# Reshaping an antibody interface, swap by swap

The target is a STAS domain-containing protein from Pseudomonadota.

Target sequence: MQTLTIEDELTIFTAADQKPHLLAFLNSADDLEINLSKVEEMDTAGLQLLILIKREAAQADKKLRFVMHSKVVLEILELANLTTAFGDQVILAHNEE

Starting antibody Fv, with its heavy chain (HC) and light chain (LC) each numbered sequentially: VH: QVQLQESGPGLVKPSETLSLTCTVSGFNIGDYSHHWVRQAPGKGLEWLGVIDFLDITKYNTPFTSRLTISVDTSKNQFSLKLSSVTAADTAVYYCARMGNYAIDHWGQGTLVTVSS VL: EIVLTQSPDFQSVTPKEKVTITCRASQSVGTSLHWYQQKPDQSPKLLIKHASTLHSGIPSRFSGSGSGTDFTLTINSLEAEDAATYYCQQNRRSQLTFGQGTKLEIK

Predicted complex (target, then binder):
Amino acid sequence: MQTLTIEDELTIFTAADQKPHLLAFLNSADDLEINLSKVEEMDTAGLQLLILIKREAAQADKKLRFVMHSKVVLEILELANLTTAFGDQVILAHNEE
Amino acid sequence: QVQLQESGPGLVKPSETLSLTCTVSGFNIGDYSHHWVRQAPGKGLEWLGVIDFLDITKYNTPFTSRLTISVDTSKNQFSLKLSSVTAADTAVYYCARMGNYAIDHWGQGTLVTVSS
Amino acid sequence: EIVLTQSPDFQSVTPKEKVTITCRASQSVGTSLHWYQQKPDQSPKLLIKHASTLHSGIPSRFSGSGSGTDFTLTINSLEAEDAATYYCQQNRRSQLTFGQGTKLEIK
């Protein structure tokens, strides 16, 4: 099992740079985990990147889960009504602010 | 080797639509986000908006009702349409590429004059 | 909206001197602040990214520092070719704004 932590921002300004790293990570193992606890900013482009990676993992028959969702990640998932699709391992952010 | 080049009419009449195209080469247009930035004569830089590799856009707030950015990956082009222009829209228009969170390549710019 | 305020607006400078330009953000931008150089009749060119990282091909006399709200661009031993307008730019919180610019001219 391999874990990747996304740090800082997952936005329209960062998603293109993150995409090849996430795709390379999908090839690293068959059981994969993406930690979202360090995501400080997220927008619709960031969300669409996560949807793309989840779809790519399913097409490659990989087990991929998202864990340790930060407050900003949970907020956008709730606005998009996607908490269930991404929330199998939803854990409250480290700090309750 | 990375190049971006703006093209389109240099003169646009008031109330009409300003339309520009950026042709890119030396990289895969789908691997980056792409921006439009303008500069009125003697003024500073003003960000207009961005389109990413998933065709998601974000526009600077004053332009949200008038601005459309689109991409055609088959032609290695992305485009700007700004509707209902006035003399205040007279500027040099730049297309640009964002990599590693910063705009790392700029087109040479094209002057668009809005005049009767 | 995050406003970037540069200082000074204009500076007349002598070759070989050290030049410092500041950029202040109205809200914290972390290190998501970048510096551009624009020579007359040219497009902008990236100098510094992420507050302090020198872009490839940029001379080492340029440096950047700061985080949060206060940022500095430094030119050690100014050269005549450095006469240009300098802009800071931030892209935090899915916003992108530029400072108003700082024009450097050679005495």

Every binding verdict here is computed from predicted structures; nothing is measured.

## The heavy-chain loops and the target's acidic patch

Does binding get worse or better with two HC swaps, K to F at position 58 and N to G at position 100? Better, the prediction says, and this variant becomes the current lead. In CDR-H2, HC K58 only grazes target I12, whereas the phenylalanine rests against I12 and D43, and HC I56 now reaches I12 too. In CDR-H3, HC G100 keeps the backbone hydrogen bond to target D17. Covering the greasy I12 plausibly helps, though either swap could be responsible.

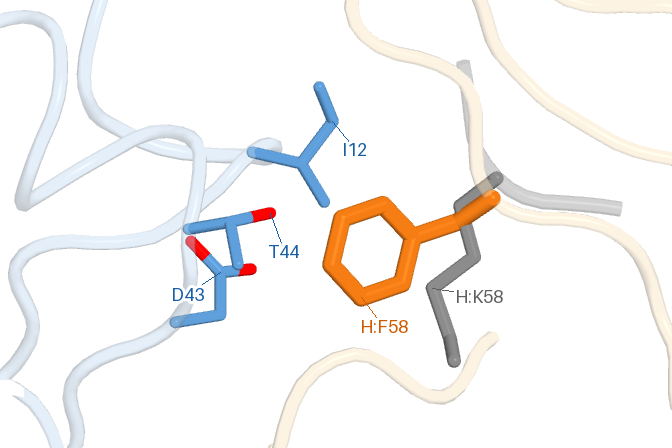
HC K to F at position 58 beside target I12, D43 and T44, with the old side chain gray, the new one orange and target residues blue. The close-ups each come from a single predicted structure, whose polar contacts are dashed; the text follows the consensus of the predictions, so the two can differ.

Do S to M at HC position 33 and R to H at LC position 92 make the binder less effective? Yes, it is predicted to be far less effective. In the current lead, HC S33 brushes target I12 and A16, while LC R92 forms salt bridges with target D8, E9, E40 and E41. The variant cannot be placed reliably, so we can only infer that a short, mostly uncharged histidine suits this acidic patch poorly, or that methionine crowds its neighbours.

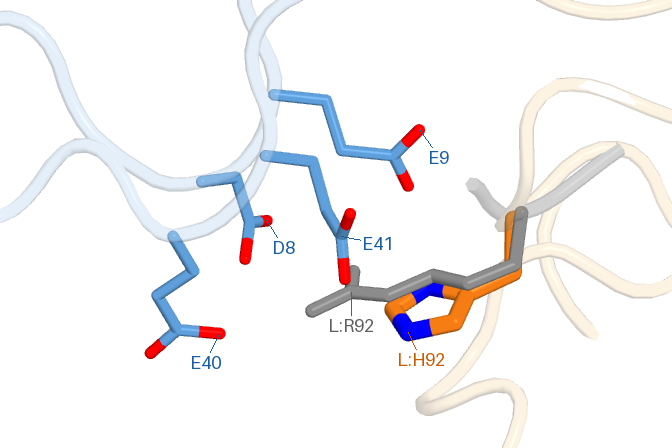
LC R to H at position 92, laid onto the earlier pose, with target D8, E9, E40 and E41.

Would L to F at HC position 54, with V to I at LC position 29, hurt the binder's grip? No, predicted binding holds steady, and the current lead stays. HC L54 lies against target Q48, and the larger ring extends along that helix to L49 and L52. LC position 29 makes no lasting contact with either side chain. Touching more of the target does not automatically improve a design.

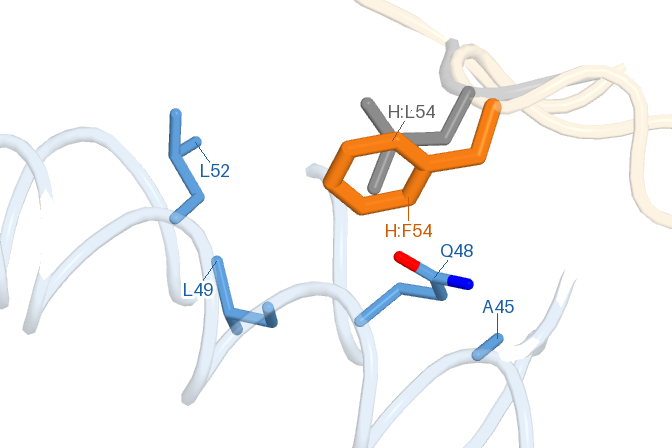
HC L to F at position 54, with target A45, Q48, L49 and L52.

Are two LC swaps, S to Y at position 32 and R to N at position 93, deleterious to binding? No, they are computed to be advantageous, and both join the current lead. In CDR-L1, LC S32 hydrogen bonds to target E9. Tyrosine lies against E9, bonds to its backbone and also bonds to target D8, which HC Y101 now touches and hydrogen bonds to as well. LC N93 gives up a salt bridge to target E41, a loss the pair seems able to afford.

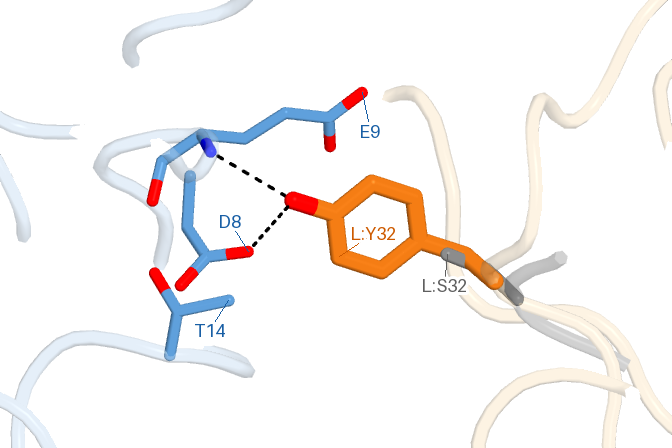
LC S to Y at position 32, with target D8, E9 and T14.

## Around the target's helices

Do the HC swaps I to Y at position 56 and Y to T at position 101 improve binding? No, they make predicted binding much worse. HC I56 normally nestles against target I12, A45 and Q48, while HC Y101 spans target D8, T14 and D17. No trustworthy pose emerges for the variant. Tyrosine may be too bulky for the first site, or threonine too small for the second.

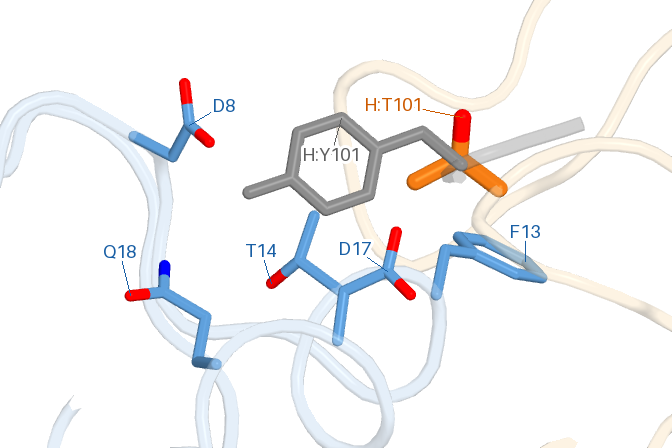
HC Y to T at position 101, with target D8, T14 and D17.

Is binding preserved with L to F at HC position 54 and Y to N at LC position 32? No, it is predicted to be reduced. HC F54 again reaches target Q48, L49 and L52. LC N32 hydrogen bonds to target E9 but misses D8, and HC Y101 loses its hold on D8 too. Since the HC swap was tolerated in an earlier round, losing the tyrosine is the likelier cause, at least in this combination.

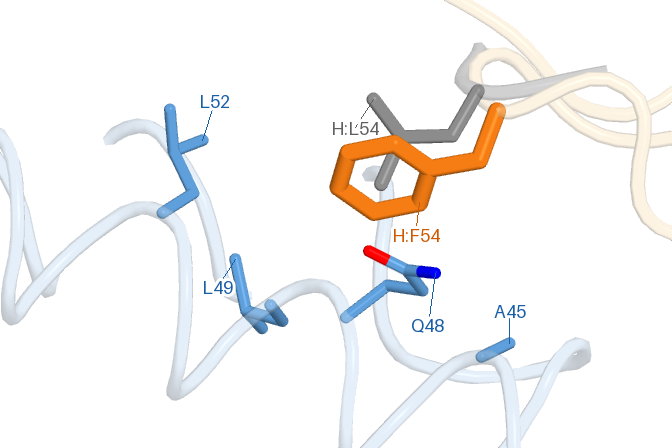
HC L to F at position 54, beside target Q48, L49 and L52.

Does binding get worse or better with just D to L at HC position 52? Far worse, according to the prediction. Both side chains touch target I12, but with leucine HC F53 loses target A16 and HC L54 loses target Q48. A hydrophobic residue looks like a natural partner for isoleucine, yet the aspartate may be holding CDR-H2 in the shape its neighbours need.

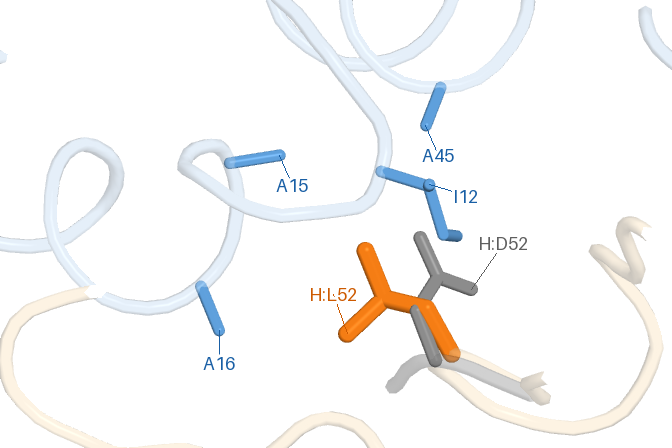
HC D to L at position 52, the old binder laid onto the new pose, with target I12, A15, A16 and A45.

Does G to F at HC position 100 render the binder less effective? Yes, the computed loss is large. HC G100 meets target D17 through a backbone hydrogen bond, as the original asparagine did. With phenylalanine, the prediction settles on no dependable arrangement. A large ring may not fit here, or may bend CDR-H3 away from the target.

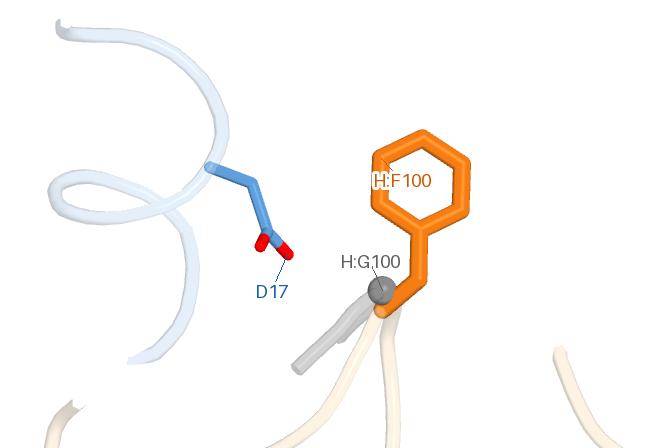
HC G to F at position 100, with target D17.

## The light chain and the target's loops

Would two LC swaps, N to R at position 93 and S to G at position 94, hurt the grip? Yes, they are expected to weaken it. LC R93 restores the salt bridge to target E41, but LC G94 lacks the serine's hydrogen bond to target D43 and merely skims F13. The lost bond or a floppier CDR-L3 could explain this, although the arginine may itself be unhelpful.

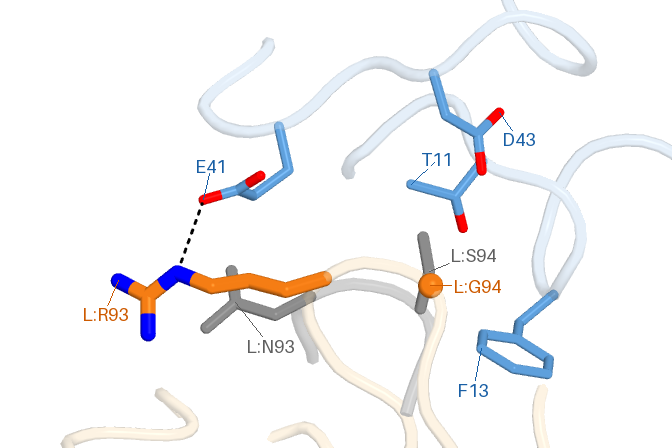
LC N to R at position 93 and S to G at position 94, with target T11, F13, E41 and D43.

Do the LC swaps Y to N at position 32 and N to M at position 91 improve binding? No, the prediction is roughly neutral, and neither is kept. LC N32 hardly reaches target E9, and the contacts with D8 disappear. LC M91 sits against target F13, as asparagine did, while LC N93 and S94 gain backbone hydrogen bonds to target E41. Those bonds also appear in the earlier round with LC N32, so methionine against the aromatic ring may be what offsets the missing tyrosine.

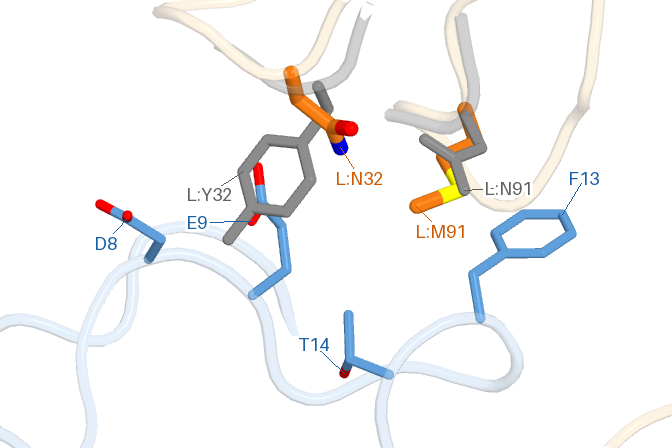
LC Y to N at position 32 and N to M at position 91, with target D8, E9, F13 and T14.

Is R to K at LC position 92 deleterious to binding? No, it is predicted to be advantageous, and lysine enters the current lead. LC K92 keeps the salt bridges to target E9 and E40 and adds close contact with E41, against which LC N93 now settles too. Because this swap comes alone, it earns the credit. The slimmer tip of lysine probably fits the acidic patch better while supplying the same charge.

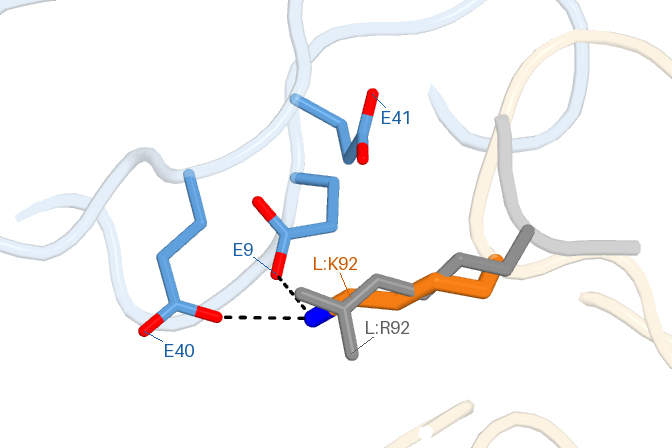
LC R to K at position 92, with target E9, E40 and E41.

## Target I12, F13 and their surroundings

Is binding preserved with F to Y at HC position 53 and N to T at LC position 91? No, modelled binding falls sharply. HC F53 covers target A15, A16 and K19, and tyrosine retains only A16 and K19. LC T91 still touches target F13. An added hydroxyl or a branched threonine could be awkward, but such modest contact changes do not explain so large a drop.

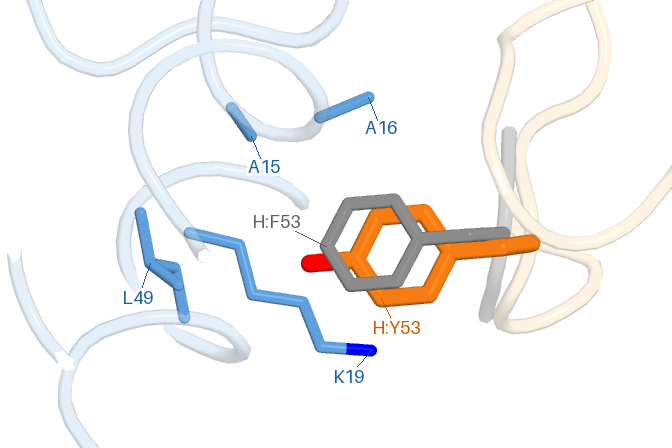
HC F to Y at position 53, with target A15, A16, K19 and L49.

Does binding get worse or better with V to F at HC position 50 and L to I at LC position 96? Much worse, by the prediction. In the current lead, HC V50 meets target I12 and LC L96 meets target F13. The variant has no credible pose to inspect. Both replacements remain hydrophobic, which suggests that size or shape is the problem.

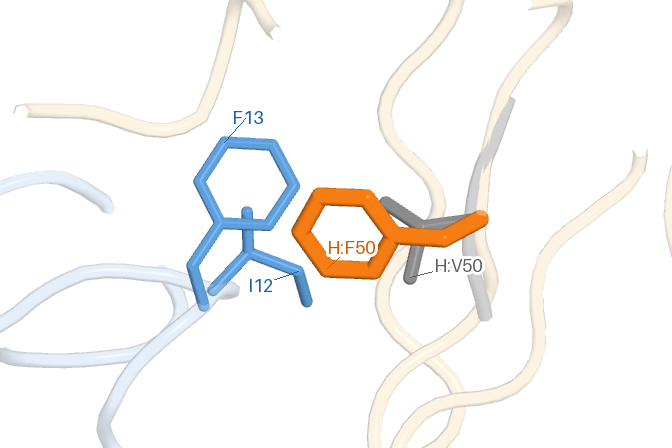
HC V to F at position 50, laid onto the earlier pose, with target I12 and F13.

## The target's acidic side chains

Do F to V at HC position 58 and K to M at LC position 92 make the binder less effective? Yes, it is computed to be less effective. HC V58 keeps target I12 but loses D43, and HC I56 trades target I12 for T44. LC M92 still touches target E9, but without a charge it cannot form the salt bridges to E9 and E40. Either change could account for the decline.

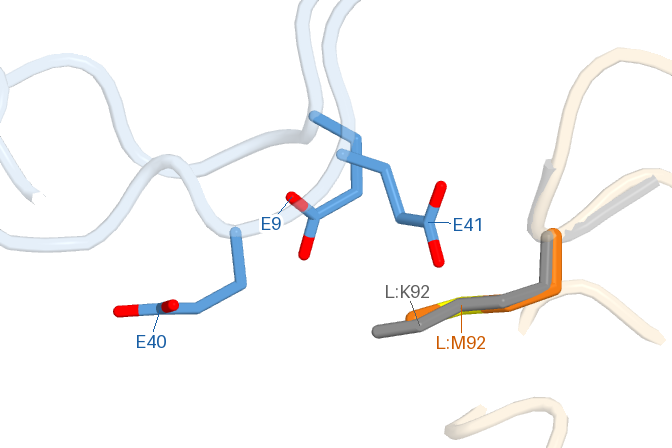
LC K to M at position 92, with target E9, E40 and E41.

Would Y to K at HC position 101, with N to M at LC position 91, hurt the grip? Yes, it is predicted to weaken greatly. HC K101 forms salt bridges with target D8 and D17 but loses the backbone hydrogen bond to D17, and LC K92 shifts a salt bridge from target E40 to E41. LC M91 still meets target F13 and was tolerated before, so suspicion falls on HC K101. Complementary charge apparently cannot replace the ring.

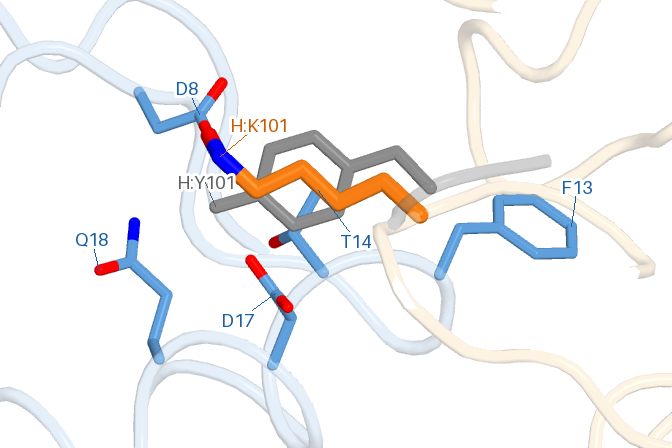
HC Y to K at position 101, with target D8, T14 and D17.

Are the HC swaps G to S at position 99 and Y to F at position 101 deleterious? No, they are neutral in the prediction, and the current lead stands. HC position 99 only brushes target D17 either way. HC F101 loses the hydrogen bond to target D8, yet still lies across D8, T14 and D17 and keeps its backbone bond to D17. The ring seems to matter more than the hydroxyl.

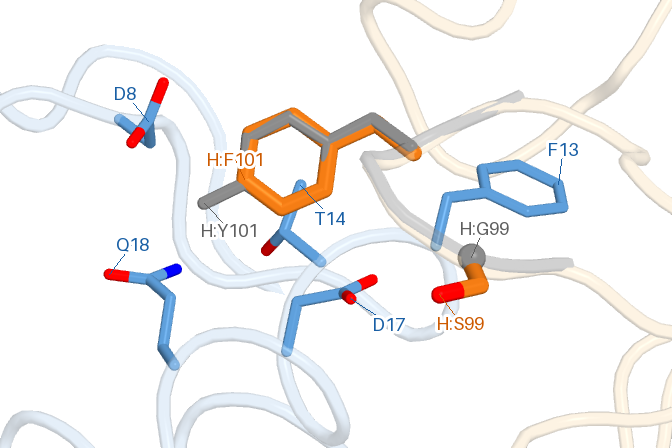
HC Y to F at position 101 and G to S at position 99, with target D8, T14 and D17.

## The whole interface

The best design carries HC F58 and G100 with LC Y32, K92 and N93. It is predicted to bind far better than the starting antibody, although confidence in its modelled interface is only moderate.

Final sequence: VH: QVQLQESGPGLVKPSETLSLTCTVSGFNIGDYSHHWVRQAPGKGLEWLGVIDFLDITFYNTPFTSRLTISVDTSKNQFSLKLSSVTAADTAVYYCARMGGYAIDHWGQGTLVTVSS VL: EIVLTQSPDFQSVTPKEKVTITCRASQSVGTYLHWYQQKPDQSPKLLIKHASTLHSGIPSRFSGSGSGTDFTLTINSLEAEDAATYYCQQNKNSQLTFGQGTKLEIK

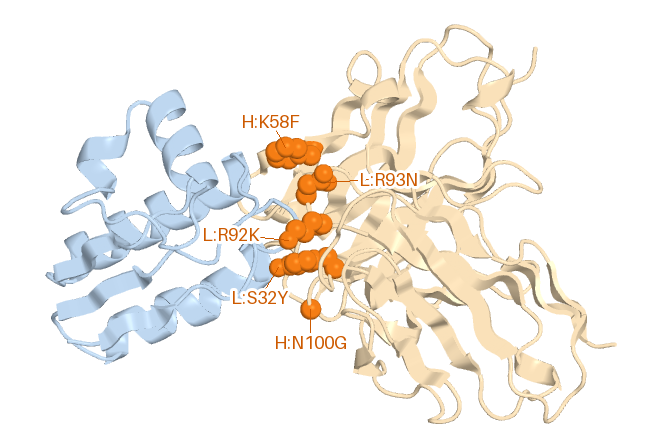
The final complex, with the target pale blue, the binder pale orange and side chains that differ from the start as orange spheres.

So what does this target want? The predictions favor a close fit around target I12, supplied by HC V50, D52, I56 and F58, and around target F13, supplied by HC H35, W47 and M98 with LC N91 and L96. Along the helices, they favor phenylalanine at HC 53 and accept leucine or phenylalanine at HC 54.

Near target D8, E9 and D17, they favor glycine at HC 100, an aromatic ring at HC 101 and tyrosine at LC 32, though losing that tyrosine can apparently be offset. Facing target E9, E40 and E41, LC 92 does best with a positive charge, lysine above arginine. Beside it, the favored pair is LC N93 and S94, with the serine hydrogen bonding to target D43.

The clearest things to avoid, each tested alone, are leucine at HC 52 and phenylalanine at HC 100. Paired swaps also caution against extra bulk at HC 33, 50 and 56, and against seemingly mild changes such as HC Y53 with LC T91. Above all, the predictions favor keeping the fit of the loops over simply adding contacts or salt bridges.